Student: The target is a DUF3237 domain-containing protein from Clavicipitaceae: MPALEFDFRIAVALNPEPSRVESKIQKEIATVAAGQWSGSFGNGRVLAGGYDLGQARGFRPIRIVEGAFVLQTSDQPAAILEMRTRGSLSGPCDILDSLLGPGQSKDIDARQYGFRMFATVKTPDKRYAEIVNCGLWVASGMWSGEELIIDAYRVA

The starting minibinder is: SSMVEKLVKAYVVFIGWIDPEDFPDVADELLEIFKEKLPDKEDREAFLEMLKEEMKDNPEKKEEFEEFIKVIEEYIKEQ

Here is the predicted structure of the unmutated complex.
């Protein structure tokens, strides 16, 4: 197993009422209300307007996940970075339903599920583009209280 | 190339994180990163060779590697 270099974290609050997207395929979208991020290339806020999405695959104990998060840097002028994630959330179906459903009952021990993703970051801002645009991260997620925490480890 | 090596490292990490029985459910989503980062056939074939070498260095994960390798081989073959 190659060594992982931790690079950045986002911590986001999701709006509590996920929306259904398609009637034939169970998809739940939770939109971002607010958040913050920090790491090797900066820090700042996670803006409203992004999302975290889960899609069921039949009765299997897995959900296909993807996300889009808008990161604003704390410098002046601020930069906008787009973080995209895709991967899986695995665990017992009742746990997955609780994690992706409405409400604030996110006291599920992170050891009861696996939340694993690839992540990319893109920006037109020249101060950051050389740092992030060609990068690739692997990431793990967990809920801590009402926040979704995603830790990203740079591999490219 | 540098991107091939980096992507192999990323997939080795992911194989260690995910149960290979779950991989078929996510394969199409994970293949999009592979296609995006490795558009050249030569790079895709180099990726496969390097991943097979990583399998030899991780014998305890052989089944996990073989399932992923099979998915990638079928994609490359159909191209």
């Amino acid at each position: 197993m190659p060594a992982l270099e931790f690079d950045f974290r986002i911590a986001v609050a999701l709006n509590p009422e996920p929306s259904r997207v398609e009637s034939k395929i169970q998809k739940e979208i939770a939109t971002v209300a607010a958040g913050q991020w920090s790491g090797s290339f900066g820090n700042g806020r996670v803006l409203a307007g992004g999302y975290d999405l889960g899609q069921a695959r039949g009765f299997r104990p897995i959900r296909i996940v993807e996300g889009a998060f808008v990161l604003q840097t704390s410098d002046q002028p601020a930069a906008i970075l787009e973080m995209r994630t895709r991967g899986s959330l695995s665990g017992p179906c009742d746990i997955l339903d609780s994690l992706l459903g409405p409400g604030q009952s996110k006291d599920i021990d992170a050891r009861q599920y696996g939340f694993r993703m690839f992540a990319t970051v893109k920006t037109p801002d020249k101060r950051y583009a050389e740092i992030v645009n060609c990068g690739l991260w692997v990431a793990s997620g967990m809920w801590s209280g009402e926040e979704l925490i995603i830790d990203a480890y740079r591999v490219a | 190339s540098s991107m091939v090596e980096k992507l192999v490292k990323a997939y080795v990490v992911f194989i260690g994180w995910i149960d290979p029985e779950d991989f078929p459910d996510v394969a199409d989503e994970l293949l999009e990163i592979f296609k995006e980062k490795l558009p050249d056939k030569e790079d895709r074939e180099a990726f496969l060779e390097m991943l097979k070498e990583e399998m030899k260095d991780n014998p305890e994960k052989k089944e996990e590697f073989e399932e992923f390798i099979k998915v990638i081989e079928e994609y490359i073959k159909e191209q």

All structures and changes in binding discussed here are predictions rather than measurements.

The first step is Lys9Arg/Lys37Tyr. In the binder, Lys9 on helix 1 rests against target Pro2, and Lys37 on helix 2 sits near the like charge of target Lys122. What happens?

Tutor: Predicted binding is about the same, so the starting design remains the parent. Tyr37 meets target Thr120 and hydrogen bonds to the Gly135 backbone, while Arg9 only grazes Pro2 and Val155. Binder Asp22 loses its salt bridge to target Arg60, so gains and losses may cancel.

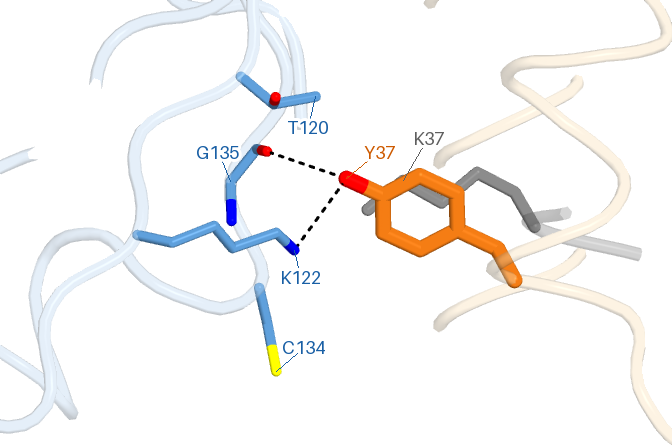
Lys37Tyr near target Thr120, Lys122 and Gly135, with the old side chain gray, the new one orange and target residues blue. Here and below, any dashes link polar atoms that lie close in one sampled model; only those that persist from model to model count as bonds in the text.

Student: What about Ala10Lys/Ile18Leu? Ala10 lies against target Phe118 and Val155, and Ile18, in a loop, brushes target Ser88.

Tutor: The predicted effect is strongly negative, with no reliable placement of the binder. A long, charged lysine probably fits poorly where alanine meets a hydrophobic surface, though Leu18 could contribute.

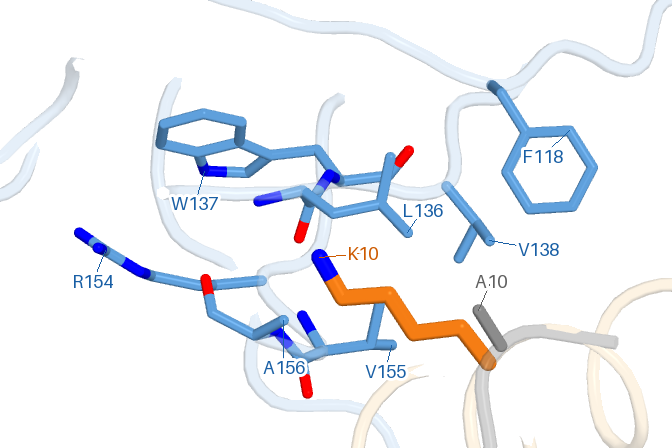
Ala10Lys, laid onto the parent's pose, near target Phe118, Leu136 and Val155.

Student: Next is Leu7Met/Glu32Asp. Leu7 has only a glancing contact with target Leu136, and Glu32 has no steady partner.

Tutor: This pair is predicted to strengthen binding and becomes the parent. Met7 settles against Leu136, and Asp32 just reaches target Arg86, although binder Ala10 loses contact with target Val155. Flexible methionine may suit the hydrophobic patch, but neither mutation can be credited separately.

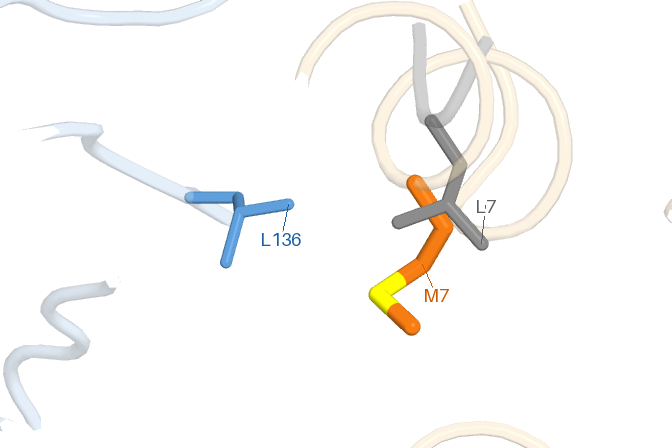
Leu7Met beside target Leu136.

Student: And Met7Ala/Phe14Tyr/Ile33Val? Met7 touches target Leu136, Phe14 lies across Arg116, Met117 and Phe118, and Ile33 meets Arg86 and Phe118.

Tutor: The predicted effect is large and positive, and all three mutations carry forward. Tyr14 keeps the ring's contacts and adds a hydrogen bond to target Ser88. Val33 keeps the same partners, while Ala7 hardly reaches Leu136. Elsewhere, binder Met3 finds target Cys134, and binder Glu29 switches its salt bridge from Arg86 to Arg57. The new hydroxyl is a plausible explanation, but the smaller side chains might also let the helices sit better.

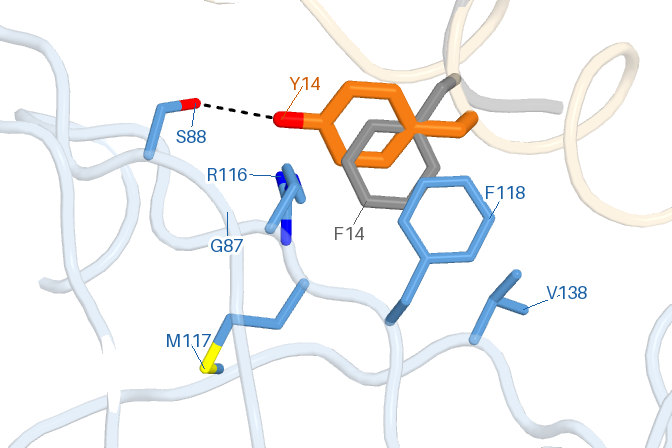
Phe14Tyr among target Ser88, Arg116, Met117 and Phe118.

Student: How does Gly16Leu/Phe34Asp fare? Gly16 skims target Met1, and Phe34 leans on target Phe118.

Tutor: It is predicted to weaken binding greatly, leaving the binding position uncertain. Aspartate replaces an aromatic contact with a charge that is probably costly to bury, and leucine may crowd the space glycine leaves. The parent stays.

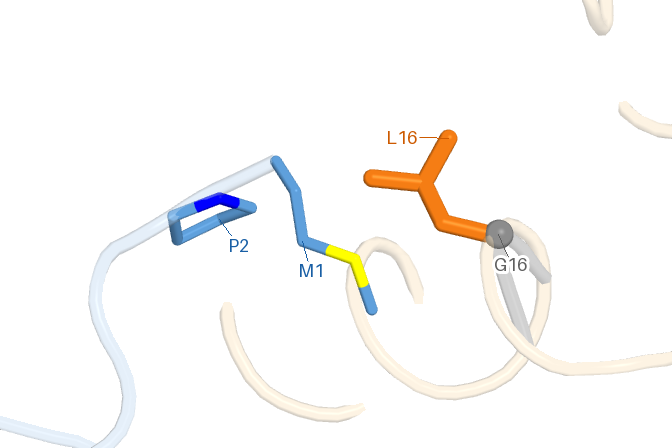
Gly16Leu near target Met1 and Pro2.

Student: Now Lys37Leu alone. In this parent, Lys37 touches target Thr120 and hydrogen bonds to the backbone of Asn133 and Gly135.

Tutor: The predicted effect is positive, and Leu37 joins the parent. It gives up those hydrogen bonds and nestles against target Leu136. Binder Lys6 also reaches Leu136, and Glu29 returns from Arg57 to Arg86. Covering a hydrophobic side chain seems worth more here than polar bonds, for which water competes.

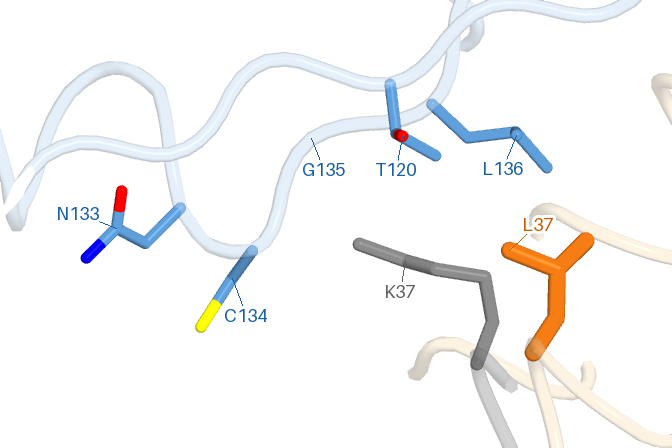
Lys37Leu near target Thr120, Asn133, Gly135 and Leu136.

Student: What does Lys9Phe do? Lys9 now runs along target Pro2 and Val155 and hydrogen bonds to the Ala156 backbone.

Tutor: Predicted binding weakens sharply, so Lys9 stays. Phenylalanine still touches Pro2 and Val155 but cannot donate the hydrogen bond. The binder shifts, and its Ser1, Met3 and Lys6 lose contacts with target Ala156, Leu136 and Cys134, respectively. Lysine's amino group may anchor this end of helix 1.

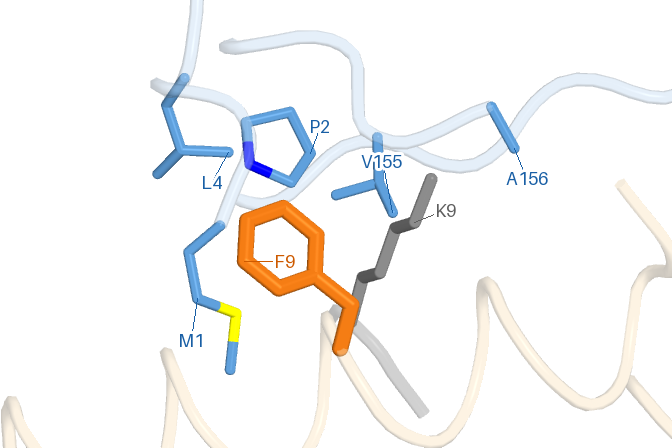
Lys9Phe beside target Pro2, Val155 and Ala156.

Student: Then Glu29Met. Glu29, on helix 2, contacts target Ile64 and forms that salt bridge with Arg86.

Tutor: The predicted effect is neutral, and the parent is unchanged. Met29 spreads over target Ile64, Arg86, Gly87 and Phe118, while binder Ile18 loses contact with target Arg116. The broader packing may simply make up for the salt bridge.

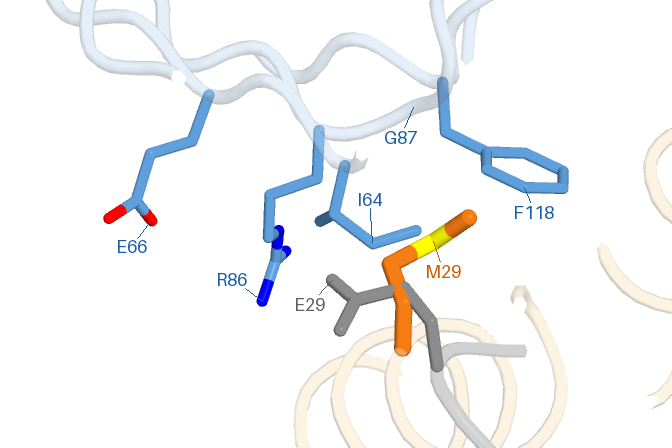
Glu29Met among target Ile64, Arg86, Gly87 and Phe118.

Student: What about Lys9Phe/Tyr14Met? Lys9 has its contacts with target Pro2, Val155 and Ala156, while Tyr14 bonds to Ser88 and lies against Arg116 and Phe118.

Tutor: The predicted effect is heavily negative, and no dependable arrangement of the complex emerges. Methionine lacks both tyrosine's ring and its hydroxyl, but Lys9Phe is already very unfavorable alone, so this says little about position 14.

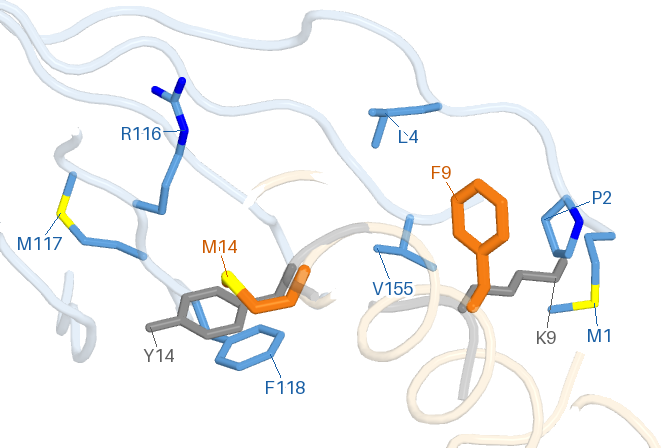
Lys9Phe/Tyr14Met near target Pro2, Val155, Arg116 and Phe118.

Student: Next comes Val33Tyr, where valine touches target Arg86 and Phe118.

Tutor: Binding is predicted to stay much as it is, and Val33 remains. Tyrosine has the same partners, while binder Val26 gains target Ile62 and binder Ile18 loses target Arg116. The site apparently has room for a ring without rewarding it.

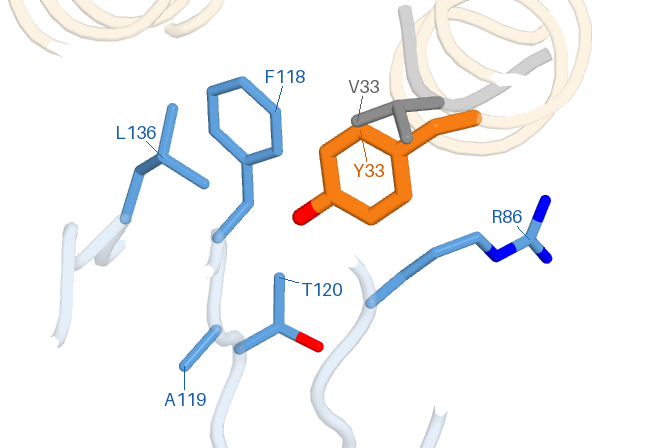
Val33Tyr beside target Arg86 and Phe118.

Student: And Lys9Arg/Glu29Gln/Leu37Arg? Lys9 touches target Pro2 and Val155 and bonds to Ala156, Glu29 meets Ile64 and Arg86, and Leu37 covers Leu136.

Tutor: Together they are predicted to weaken binding, and none is kept. Arg9 holds its packing but loses the Ala156 bond, and Gln29 touches Ile64 and Arg86 without a salt bridge. Arg37 leaves Leu136 for target Thr120 and hydrogen bonds to the backbone of Val121, Asn133 and Gly135. Binder Tyr14 and Asp25 gain contacts, but Ser1 and Lys6 lose some. The new bonds probably fail to repay a looser helix 1 and a less covered Leu136.

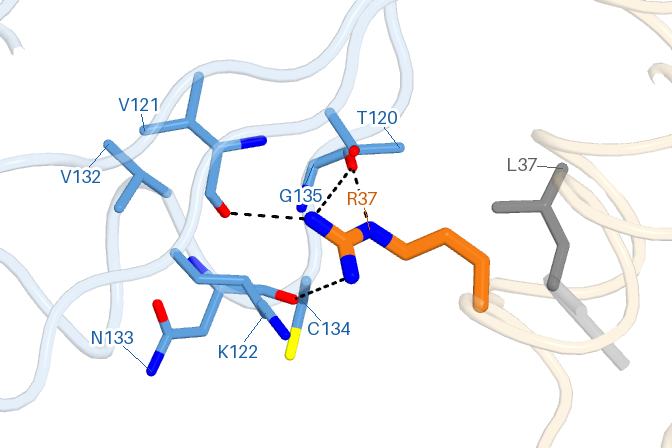
Leu37Arg near target Thr120, Val121, Asn133 and Gly135.

Student: What about Glu29Gln by itself, starting from the same contacts with target Ile64 and Arg86?

Tutor: There is essentially no predicted change, so Glu29 stays. Glutamine touches target Ile64, Arg86 and Gly87 and hydrogen bonds to the backbone of Val65 and Gly87. As with methionine, other contacts seem able to replace the salt bridge. This suggests that the previous step's loss comes from one or both arginines.

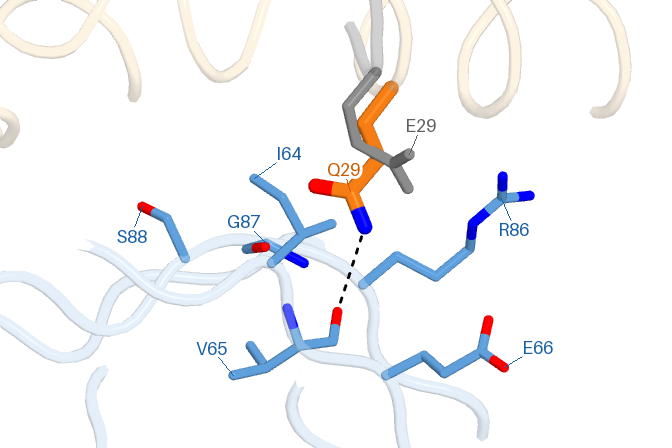
Glu29Gln near target Ile64, Val65, Arg86 and Gly87.

Student: Now Trp17Glu/Glu36Gln. Trp17, on helix 1, lies against target Arg116, Val138 and Ala139, and Glu36 forms a salt bridge with target Arg86.

Tutor: A large weakening is predicted, and the binder has no trustworthy position on the target. Glutamate might seem a good partner for Arg116, but it cannot supply tryptophan's broad hydrophobic face. The Glu36 salt bridge goes too, so either change could be responsible. Neither is kept.

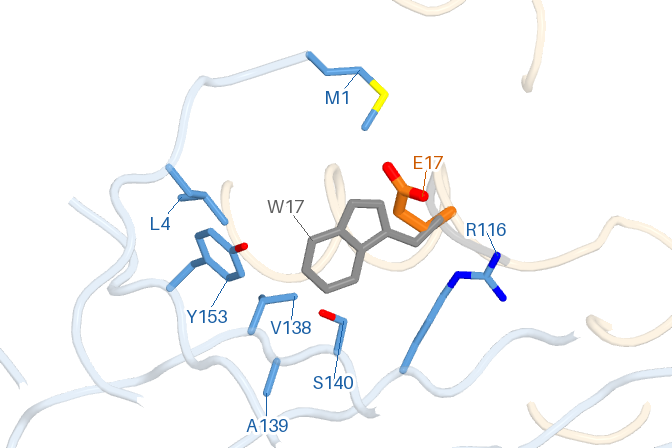
Trp17Glu near target Arg116, Val138 and Ala139.

Student: How about Ser1Val/Asp32Trp/Glu36Lys? Ser1 hydrogen bonds to the target's Ala156 backbone, Asp32 lightly touches Arg86, and Glu36 pairs with that arginine.

Tutor: The predicted effect is strongly negative, and the parent stands. Val1 only brushes Ala156, Trp32 lies against Arg86, and Lys36 has no lasting partner. Binder Lys6 loses target Val155, while Glu29 gains a salt bridge with target Arg57. Removing acids and adding a positive charge near Arg86 is a likely cost, as is losing serine's hydrogen bond.

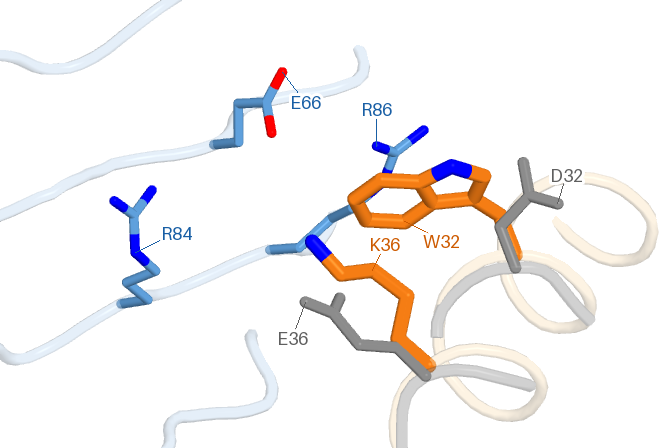
Asp32Trp/Glu36Lys near target Glu66, Arg84 and Arg86.

Student: And Tyr14Met/Trp17Asn/Val33Trp? Tyr14 meets target Ser88, Arg116 and Phe118, Trp17 meets Arg116, Val138 and Ala139, and Val33 meets Arg86 and Phe118.

Tutor: This combination is predicted to weaken binding severely, with no convincing fit to the target, and it is dropped. Losing both aromatic rings around Arg116 probably hollows out the interface. Tyrosine is tolerated at position 33, but the larger tryptophan may not be.

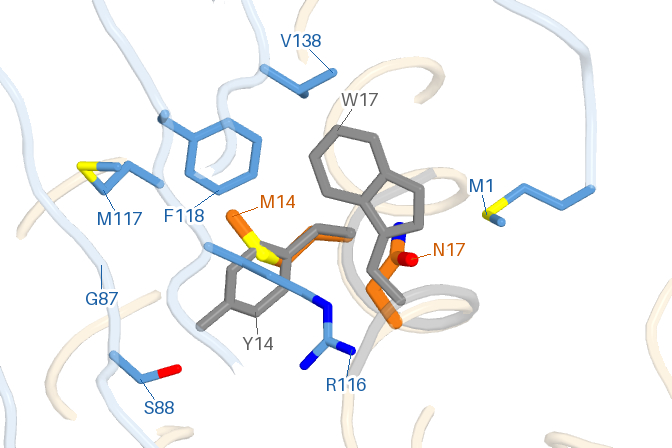
Tyr14Met/Trp17Asn near target Ser88, Arg116, Phe118 and Val138.

Student: What happens with Lys9Met? Lys9 still lies along target Pro2 and Val155 and bonds to Ala156.

Tutor: The predicted effect is negative, and large. Methionine resembles lysine's long chain and keeps the Pro2 and Val155 contacts, but not the hydrogen bond. Since phenylalanine fares similarly and arginine also misses that bond, the likely requirement is a well-placed amino group.

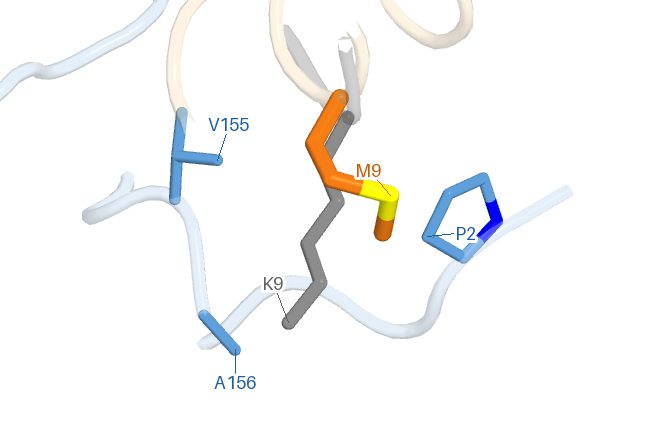
Lys9Met beside target Pro2, Val155 and Ala156.

Student: Which design comes out best, then?

Tutor: The parent established by Lys37Leu, which differs from the start by Leu7Ala/Phe14Tyr/Glu32Asp/Ile33Val/Leu37 in place of Lys37. Its interface is confidently modelled, and it is predicted to bind far more strongly than the starting design: SSMVEKAVKAYVVYIGWIDPEDFPDVADELLDVFKELLPDKEDREAFLEMLKEEMKDNPEKKEEFEEFIKVIEEYIKEQ

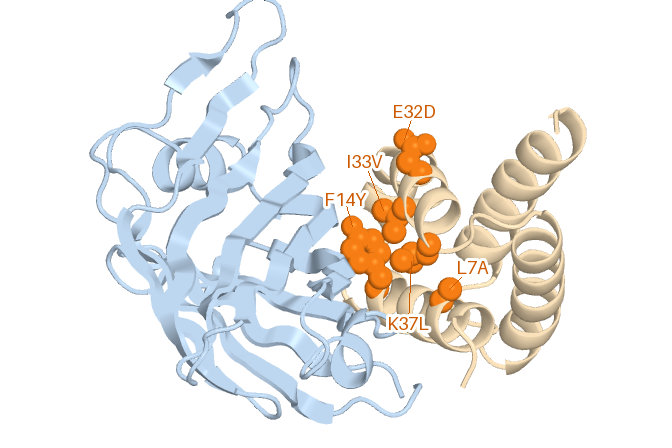
The whole final complex, with the target pale blue, the binder pale orange and side chains that differ from the start as orange spheres.

Student: So what does this target want from a binder?

Tutor: The predictions favor hydrophobic cover over target Phe118 and Leu136, with polar anchors around it. The clearest evidence, from single mutations, supports binder Lys9 reaching the Ala156 backbone and Leu37 resting on Leu136.

Combined mutations give less certain support to a small Ala10, an aromatic Phe34 against target Phe118, Tyr14 bonding to Ser88, Trp17 across Arg116 and Val138, and an acidic Glu36 facing Arg86. Binder position 29 accepts glutamate, glutamine or methionine, and position 33 accepts valine or tyrosine.

The predictions argue against hydrophobic replacements for Lys9 and, more tentatively, against charges at positions 10, 17, 34 and 37, loss of the rings at 14 and 17, and a positive residue at 36.